The target is a bacterial thioredoxin, a small protein that reduces disulfide bonds in other proteins. The binding site spans exposed loops, neighbouring strands and parts of nearby helices, and the binder is a helical miniprotein of 86 residues. None of these binders has been made or tested, so all structures and binding effects are predictions.

Target sequence: MSQVASVGEGNFETEVVQASEVVVVDFWAEWCSPCKMLSPVLDKVASRYEGKLKVVKCNIDENNDIAAKYAIYSIPNLVFFRDGQVVNQAVGYMGEAQLAAKVDEVLES

Starting binder sequence: SEEEERDRRFQREMERLIERFRRKLIRALRRGESTDSDYPEFKREFRRVGRKYGVDGDEKQYKFFFYRAVRQARRQLRRRRRRRRQ

Predicted structure:
């Protein structure tokens, strides 16, 4: 069971742009096999960084305009937000160790 | 970081590719031509950029982003036509 909440047009502003913590948004689609492989990695990271990092997911089939606004040109695509601004991005699948290192880098910057 | 710079370069090159094809698609739509004839070149270029930056793709991904560009081109053409009438 995924503990990562979904965001879309109805709540993207409040859950991502207005969030007080750093947010990572997982842009994905049902047809994207590596996105599905990334899901359990993100569950572990969400648990590991609870209180420091907010992890959410955004389905690009359901949220075409959001995906276009944030220049999503390949998935999986992890976009990091701080204070409503994109501060980092990771393109493509990565494992837990790699993702944790990226999260640490973002939180330290 | 090296990964961050690579991802930024990938994003910029993809943005330029999408923008170039959106312009081609607007021209095709204005002429009443099929946009499907542009897909083979779009797929080749999308794959080329992906390989350059180590970003894998598949047919579903190429089609998704191509048809997003088609939708964007249609929307942009409708806006241009409304402005000309005003």
């Amino acid at each position: 069971m995924s503990q990562v909440a979904s965001v879309g047009e109805g709540n993207f502003e409040t859950e991502v742009v207005q969030a007080s913590e750093v947010v990572v948004v997982d842009f994905w689609a049902e047809w994207c096999s590596p996105c599905k492989m990334l899901s359990p990695v993100l569950d572990k990271v969400a648990s590991r960084y609870e209180g420091k990092l907010k992890v959410v997911k955004c389905n690009i089939d359901e949220n075409n305009d959001i995906a276009a606004k944030y220049a999503i040109y390949s998935i999986p695509n992890l976009v990091f937000f701080r204070d409503g601004q994109v501060v980092n991005q990771a393109v493509g699948y990565m494992g837990e160790a790699q993702l944790a290192a990226k999260v640490d880098e973002v939180l330290e910057s | 970081s090296e990964e961050e710079e690579r991802d930024r370069r990938f994003q910029r090159e993809m943005e330029r590719l999408i923008e170039r094809f959106r312009r081609k698609l607007i021209r095709a739509l204005r002429r009443g031509e099929s946009t499907d004839s542009d897909y083979p070149e779009f797929k080749r270029e999308f794959r080329r950029v992906g390989r350059k930056y180590g970003v894998d793709g598949d047919e579903k991904q190429y089609k998704f982003f191509f048809y997003r560009a088609v939708r964007q081109a249609r929307r942009q053409l409708r806006r241009r036509r409304r402005r000309r009438r005003q």

In the starting model, the binder's first helix lies against target Tyr73, Gln89 and Val91. Its third helix runs from target Trp31, past the loop from Ile72 to Ile75, to the helix bearing Asn64, Asp65 and Ala68. Each trial alters the parent, meaning the best design so far, and every substitution is in the binder.

The first trial compares p.Asp7Asn, in the first helix, with the parent, and its predicted binding is worse. Asp7 packs against target Val91 and hydrogen-bonds to its backbone, whereas Asn7 only grazes target Gln89. Binder Phe10 also leaves Val91, and a new salt bridge from binder Glu3 to target Lys102 apparently does not compensate. The carboxylate may be the better partner for this backbone, and Asp7 stays.

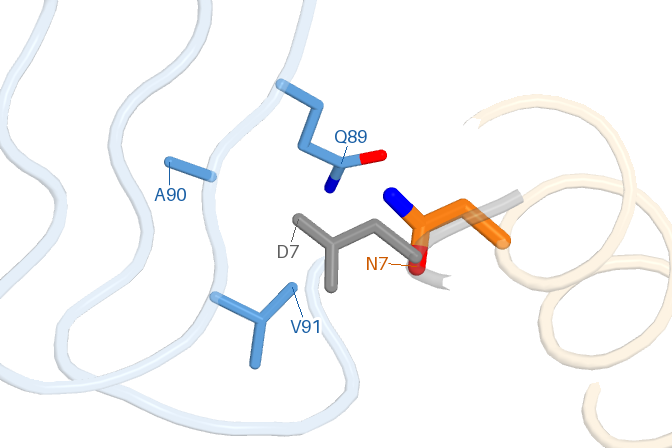
The p.Asp7Asn site with target Gln89, Ala90 and Val91, showing the old side chain in gray, the new one in orange and target residues in blue. In every panel, a dashed line is a polar contact in that particular model; the description keeps to bonds found in a majority of the models.

In the third helix, p.Phe64Ile is expected to weaken the complex greatly. Phe64 packs against target Trp31, Ile60 and Asp61. The variant cannot be placed reliably on the target, so its contacts are unknown. A shorter, branched side chain plausibly fails to cover the surface that the flat ring spans. Phe64 is retained.

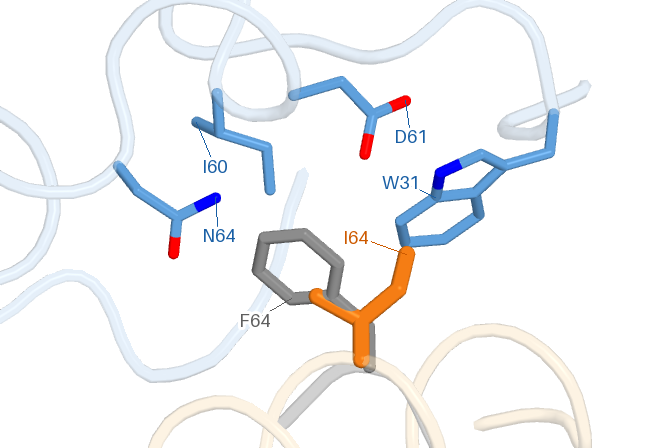
The p.Phe64Ile variant laid onto the parent's pose, with target Trp31, Ile60, Asp61 and Asn64.

The modelled affinity of p.Phe46Asn, in the second helix, is much higher than the parent's. Phe46 only brushes target Tyr73, and Asn46 has no lasting contact with the target, although binder Phe64 gains packing against target Asn64. These contacts do not explain so large an effect, which may arise within the binder itself. This variant becomes the parent.

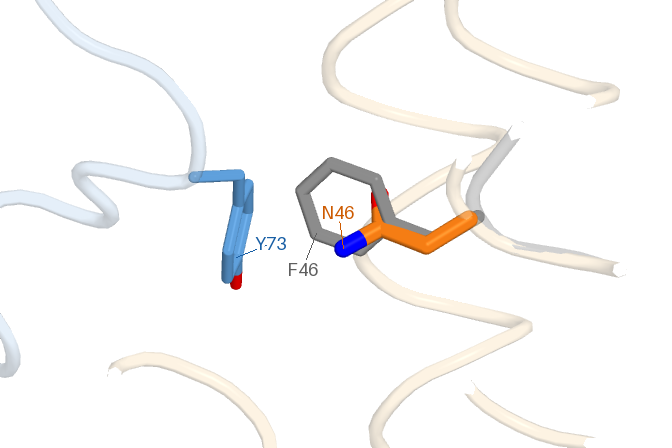
The p.Phe46Asn site with target Tyr73.

The next trial sets p.Asp7Leu against this new parent, and its computed binding is worse. Leucine still packs on target Val91, but its side chain cannot hydrogen-bond to the backbone. Binder Gln11 also loses its hold on target Ala71 and Gln89. Both replacements of Asp7 give up the backbone bond, suggesting that hydrophobic contact alone is a poor exchange. Asp7 remains.

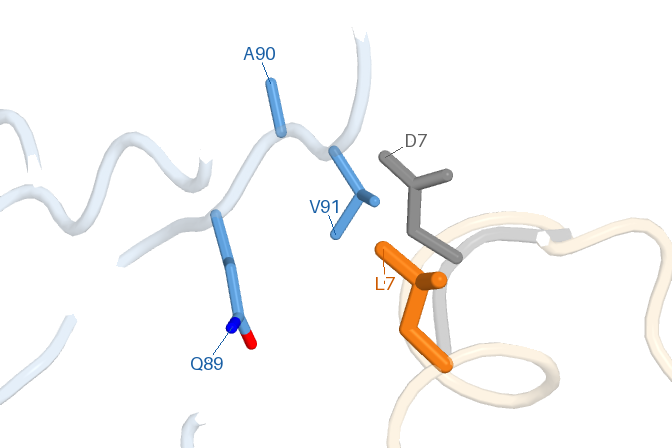
The p.Asp7Leu site with target Gln89, Ala90 and Val91.

Together, the third-helix substitutions p.Phe64Ile/p.Arg68Asn/p.Gln72Arg are expected to weaken the complex severely. In the parent, Phe64 covers the patch beside target Trp31, Arg68 packs on target Ala68 and bonds to the Ile72 backbone, and Gln72 skims Ala68. The variant has no dependable binding pose. Ile64 alone had the same effect earlier, so little can be learned about the other two changes, and all three are dropped.

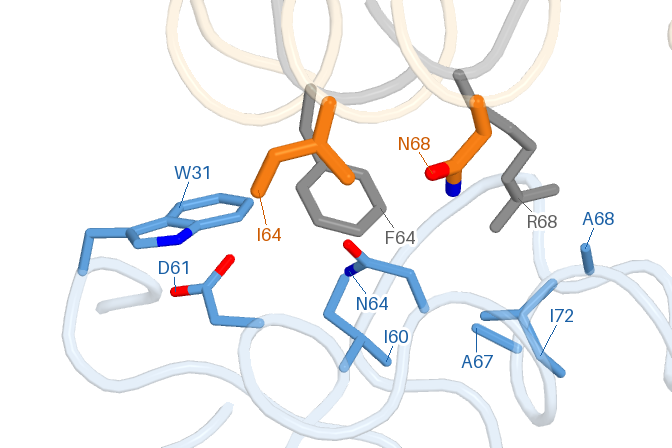
The p.Phe64Ile/p.Arg68Asn sites with nearby target residues, including Trp31, Ile60, Asn64, Ala68 and Ile72.

With p.Gln61Leu, also in the third helix, predicted affinity is far lower than the parent's. Gln61 packs on target Trp31 and Ser74 and hydrogen-bonds to the Ile75 backbone. Leu61 keeps only the Trp31 contact. In this parent, the amide seems to provide a polar attachment to the loop that nothing else replaces, and Gln61 is kept.

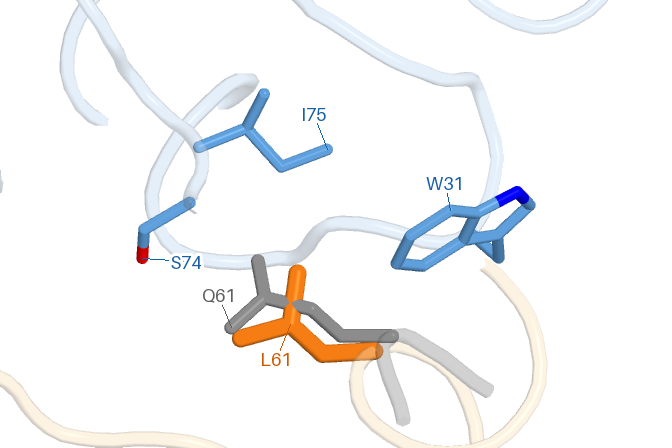
The p.Gln61Leu site with target Trp31, Ser74 and Ile75.

When p.Arg68Leu is assessed against the parent, its predicted binding is better. The arginine's hydrogen bond to the target Ile72 backbone disappears, but leucine packs on target Asn64 as well as Ala68. Nearby, binder Arg71 trades a hydrogen bond to Asn64 for a salt bridge with target Asp65, and binder Gln72 settles against Ala68. A compact nonpolar side chain may let the two helices fit together more closely. Leu68 is carried forward.

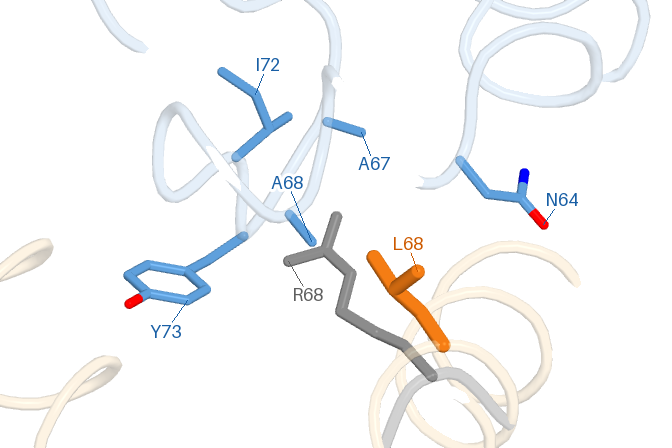
The p.Arg68Leu site with target Asn64, Ala67, Ala68, Ile72 and Tyr73.

The combination p.Arg47Lys/p.Gln61Leu/p.Gln72Val is expected to weaken the complex substantially. Position 47, in the second helix, has no steady target contact with either residue. Leu61 packs on target Trp31 and Ser74 but lacks the Ile75 backbone bond, and Val72 hardly reaches target Ala68, on which Gln72 packs. Leu61 is a suspect, though this trial cannot separate the three. The parent stands.

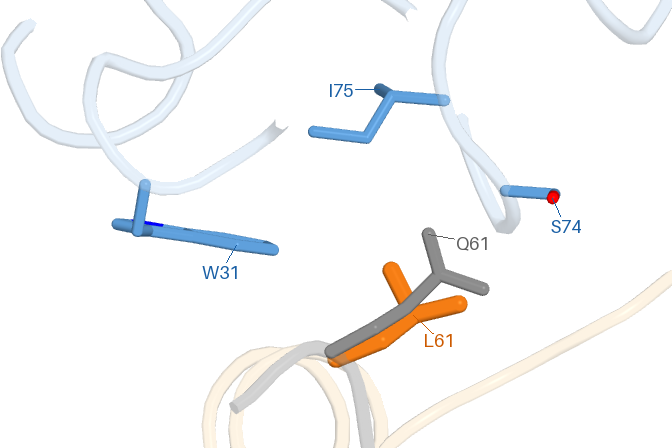
The p.Gln61Leu site in this triple variant, with target Trp31, Ser74 and Ile75.

Tried alone on the current parent, p.Gln61Leu shows a much lower computed affinity. The Ile75 backbone bond is again missing, and binder Phe64, Phe10 and Gln11 lose packing on target Trp31, Val91 and Tyr73, respectively. Leu61 is thus sufficient for a large predicted loss without the other two substitutions, and it is not adopted.

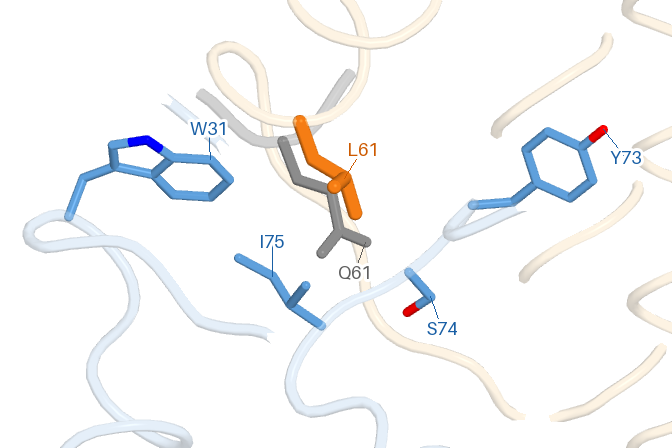
The p.Gln61Leu site with target Trp31, Tyr73, Ser74 and Ile75.

In the first helix, p.Gln11Phe is weighed against the parent, and its predicted binding is far worse. Gln11 hydrogen-bonds to the target Ala71 backbone and packs on Tyr73 and Gln89. Phe11 instead lies along target Gln89, Ala90 and Val91, while binder Asp7 loses its grip on Val91 and binder Glu15 leaves Tyr73. The ring probably both removes a polar anchor and displaces its neighbours. Gln11 stays.

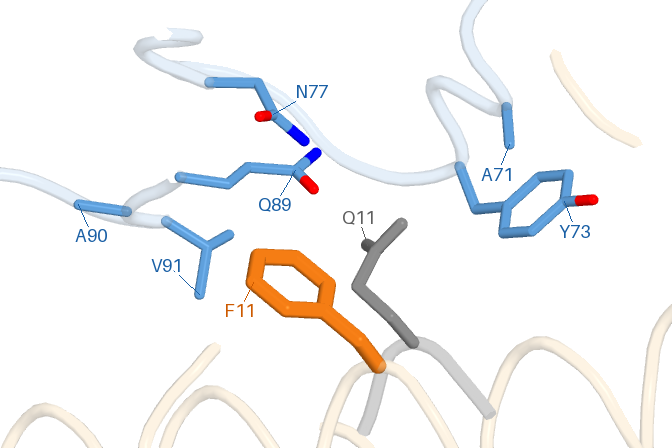
The p.Gln11Phe site with target Ala71, Tyr73, Asn77, Gln89, Ala90 and Val91.

The set p.Asp38Phe/p.Gly50His/p.Gln61Leu is expected to strengthen the complex. Position 38, in the second helix, makes no sustained target contact before or after. In the same helix, His50 packs on and hydrogen-bonds to target Ser74, which Gly50 did not reach. Leu61 retains only target Trp31, and binder Phe65 gains target Ile60.

Because Leu61 alone is predicted to harm this same parent, one or both of its companions must change the balance. His50 may take over the job of holding the loop, but it is never tested apart from Phe38. All three substitutions enter the new parent.

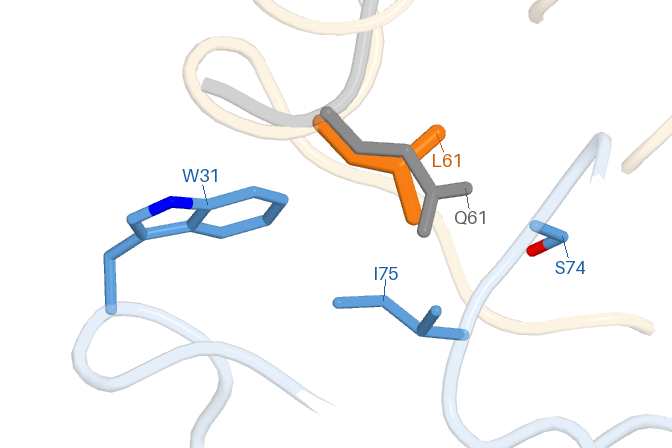
The p.Gln61Leu site in the p.Asp38Phe/p.Gly50His/p.Gln61Leu variant, with target Trp31, Ser74 and Ile75.

For p.Leu61Tyr, modelled affinity falls far below the parent's. Tyrosine keeps the contact with target Trp31, adds packing on Ile75 and even restores a hydrogen bond to the Ile75 backbone, so that bond is not enough by itself. Binder Arg6 loses a bond to the target Val91 backbone, and binder Gln11 leaves Tyr73. The bulky ring may shift the binder's seating, and Leu61 remains.

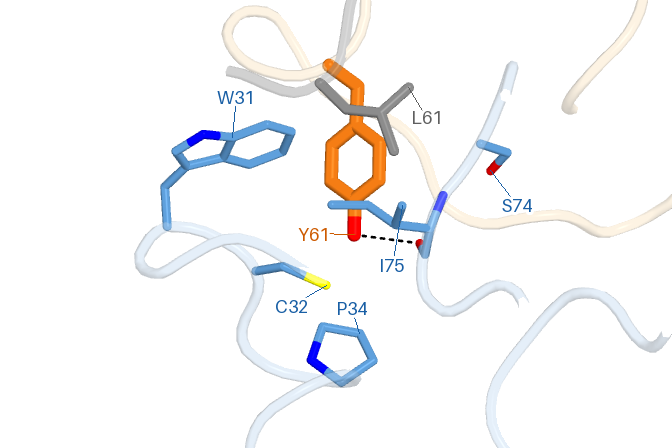
The p.Leu61Tyr site with target Trp31, Cys32, Pro34, Ser74 and Ile75.

One position earlier in the third helix, p.Lys60Arg is compared with the parent, and its predicted binding is about equivalent. Both long, positively charged side chains pack on target Trp31. Arginine adds a hydrogen bond to that residue's backbone with no evident benefit, perhaps because an exposed bond competes with water. The parent keeps Lys60.

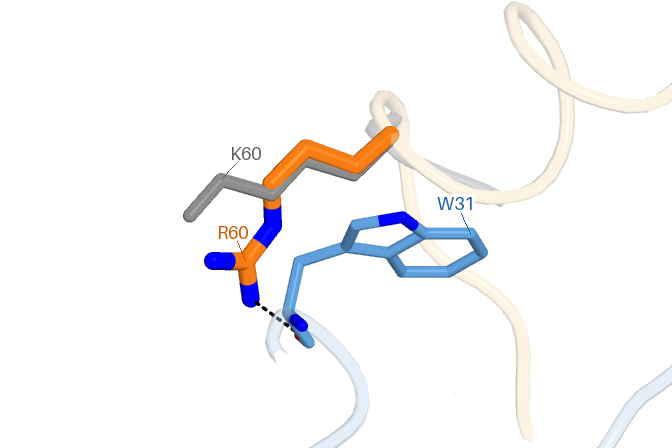
The p.Lys60Arg site with target Trp31.

The substitution p.Leu61Phe is expected to weaken the complex. Phe61 adds target Ser74 to the existing Trp31 contact, but binder Arg6 and Val55 lose target Val91, and binder Phe65 loses Ile60. As with tyrosine, local gains come with losses elsewhere, which suggests that an aromatic ring is too large here. Leu61 is retained.

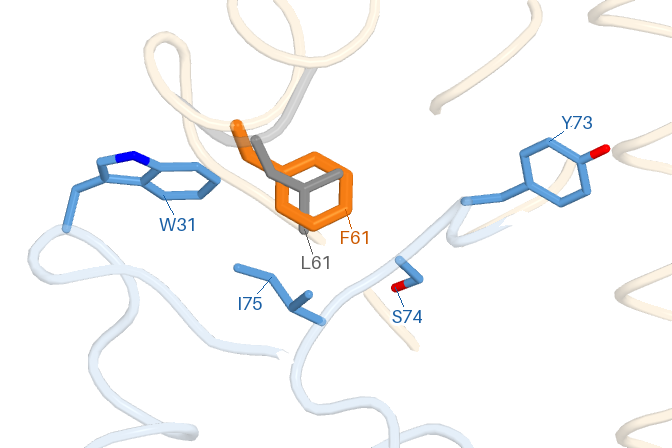
The p.Leu61Phe site with target Trp31, Tyr73, Ser74 and Ile75.

In the first helix, p.Ile18Phe has a predicted affinity close to the parent's. Either hydrophobic side chain packs on target Tyr73. Binder Asp7 loses its bond to the target Val91 backbone and Gln11 its packing on Gln89, without a clear penalty, a caution against explaining any outcome by one contact. Ile18 stays.

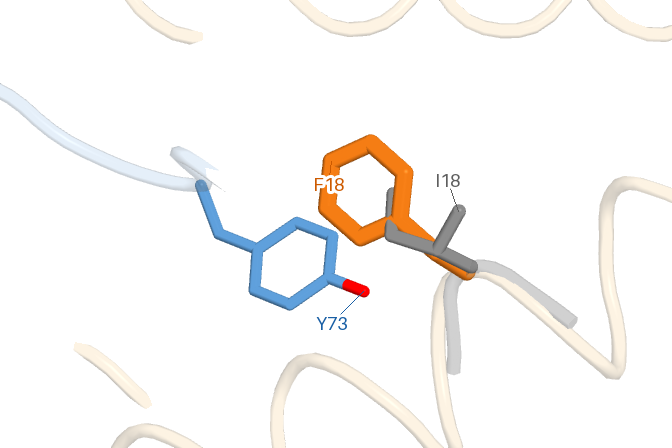
The p.Ile18Phe site with target Tyr73.

Near the start of that helix, p.Glu3Gln is evaluated against the parent, and its computed binding is much the same. Glu3 hydrogen-bonds to target Gln98, while Gln3 merely brushes target Val91. This peripheral bond appears to contribute little, and the parent is unchanged.

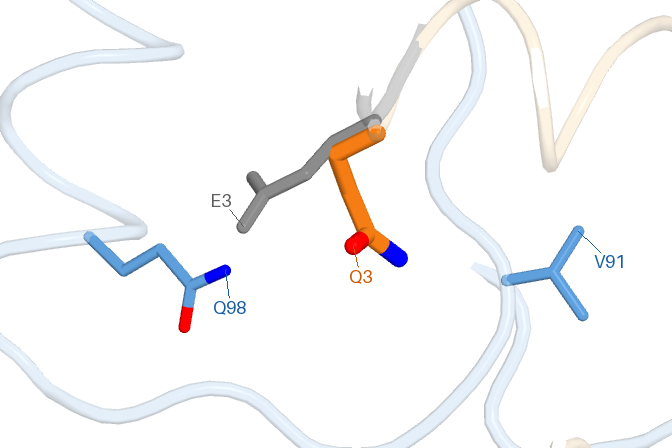
The p.Glu3Gln site with target Val91 and Gln98.

The combination p.Glu15Gly/p.Ile18Phe/p.Gly57Ala is expected to leave the strength of the complex roughly unchanged. Gly15 gives up nearly all of the glutamate's packing on target Tyr73, while Phe18 touches that ring as Ile18 did. Position 57, in a loop, has no regular target contact either way. The Glu15 contact seems dispensable, although the effects could offset one another. None is carried forward.

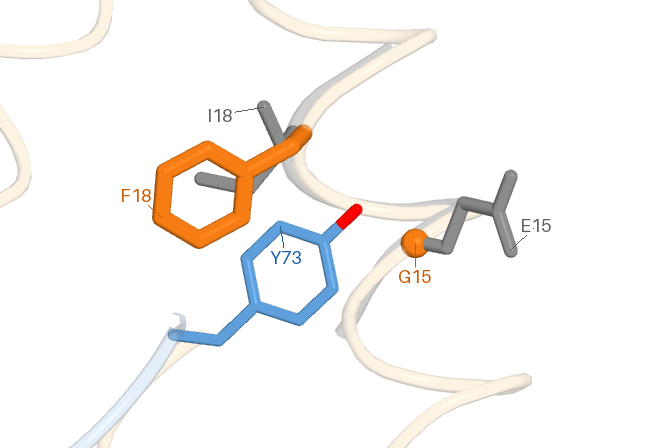
The p.Glu15Gly/p.Ile18Phe sites with target Tyr73.

With p.Glu4Asn, in the first helix, modelled affinity is similar to the parent's. Glu4 sits near the like charge of target Glu105, whereas neutral Asn4 hydrogen-bonds to both Glu105 and Lys102. The pairing looks more favorable, but solvent may dampen such interactions at the rim. Glu4 is kept.

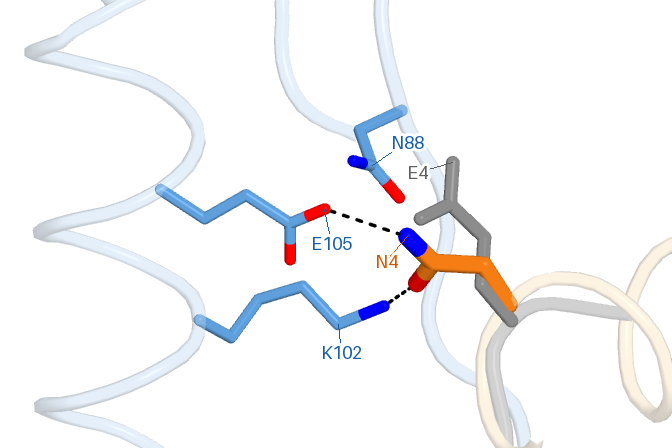
The p.Glu4Asn site with target Asn88, Lys102 and Glu105.

The best design overall therefore carries p.Asp38Phe/p.Phe46Asn/p.Gly50His/p.Gln61Leu/p.Arg68Leu. It is predicted to bind far better than the starting design, and its interface is modelled with confidence.

Final binder sequence: SEEEERDRRFQREMERLIERFRRKLIRALRRGESTDSFYPEFKRENRRVHRKYGVDGDEKLYKFFFYLAVRQARRQLRRRRRRRRQ

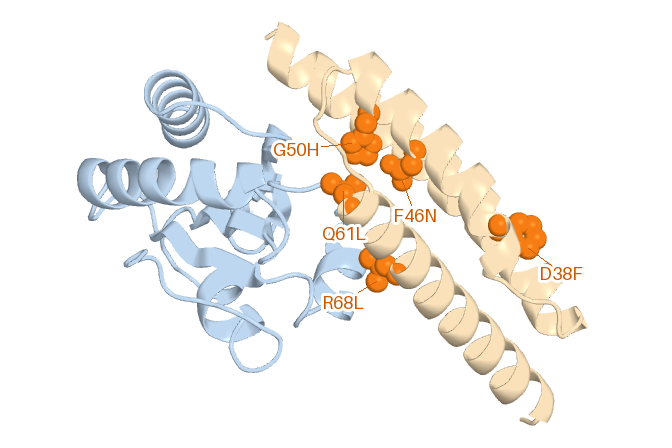
The whole final complex, with the target in pale blue, the binder in pale orange and side chains that differ from the start as orange spheres.

For this target, the predictions favor a binder that combines hydrophobic packing with a few well-placed polar groups. Binder Phe64 supplies an aromatic face for target Trp31 and Ile60, and leucine suits position 68 better than arginine against the Asn64 helix. Binder Asp7 and Gln11 supply polar partners for the backbones of target Val91 and Ala71. The loop around target Ser74 seems to need a polar partner too, either Gln61 or, in the design with Phe38 and Leu61, His50. Asparagine is strongly favored over phenylalanine at binder position 46, for reasons the contacts leave open.

Binder Phe10, Met14 and Phe65 pack around target Tyr73, Ser74 and Val91, and Arg71 and Arg75 pair with target Asp65, though none of these positions was varied. Positions 3, 4, 18 and 60 tolerate the replacements tried, with no predicted gain. The predictions argue against isoleucine at 64, asparagine or leucine at 7, aromatic rings at 11 or 61, and leucine at 61 without its accompanying substitutions.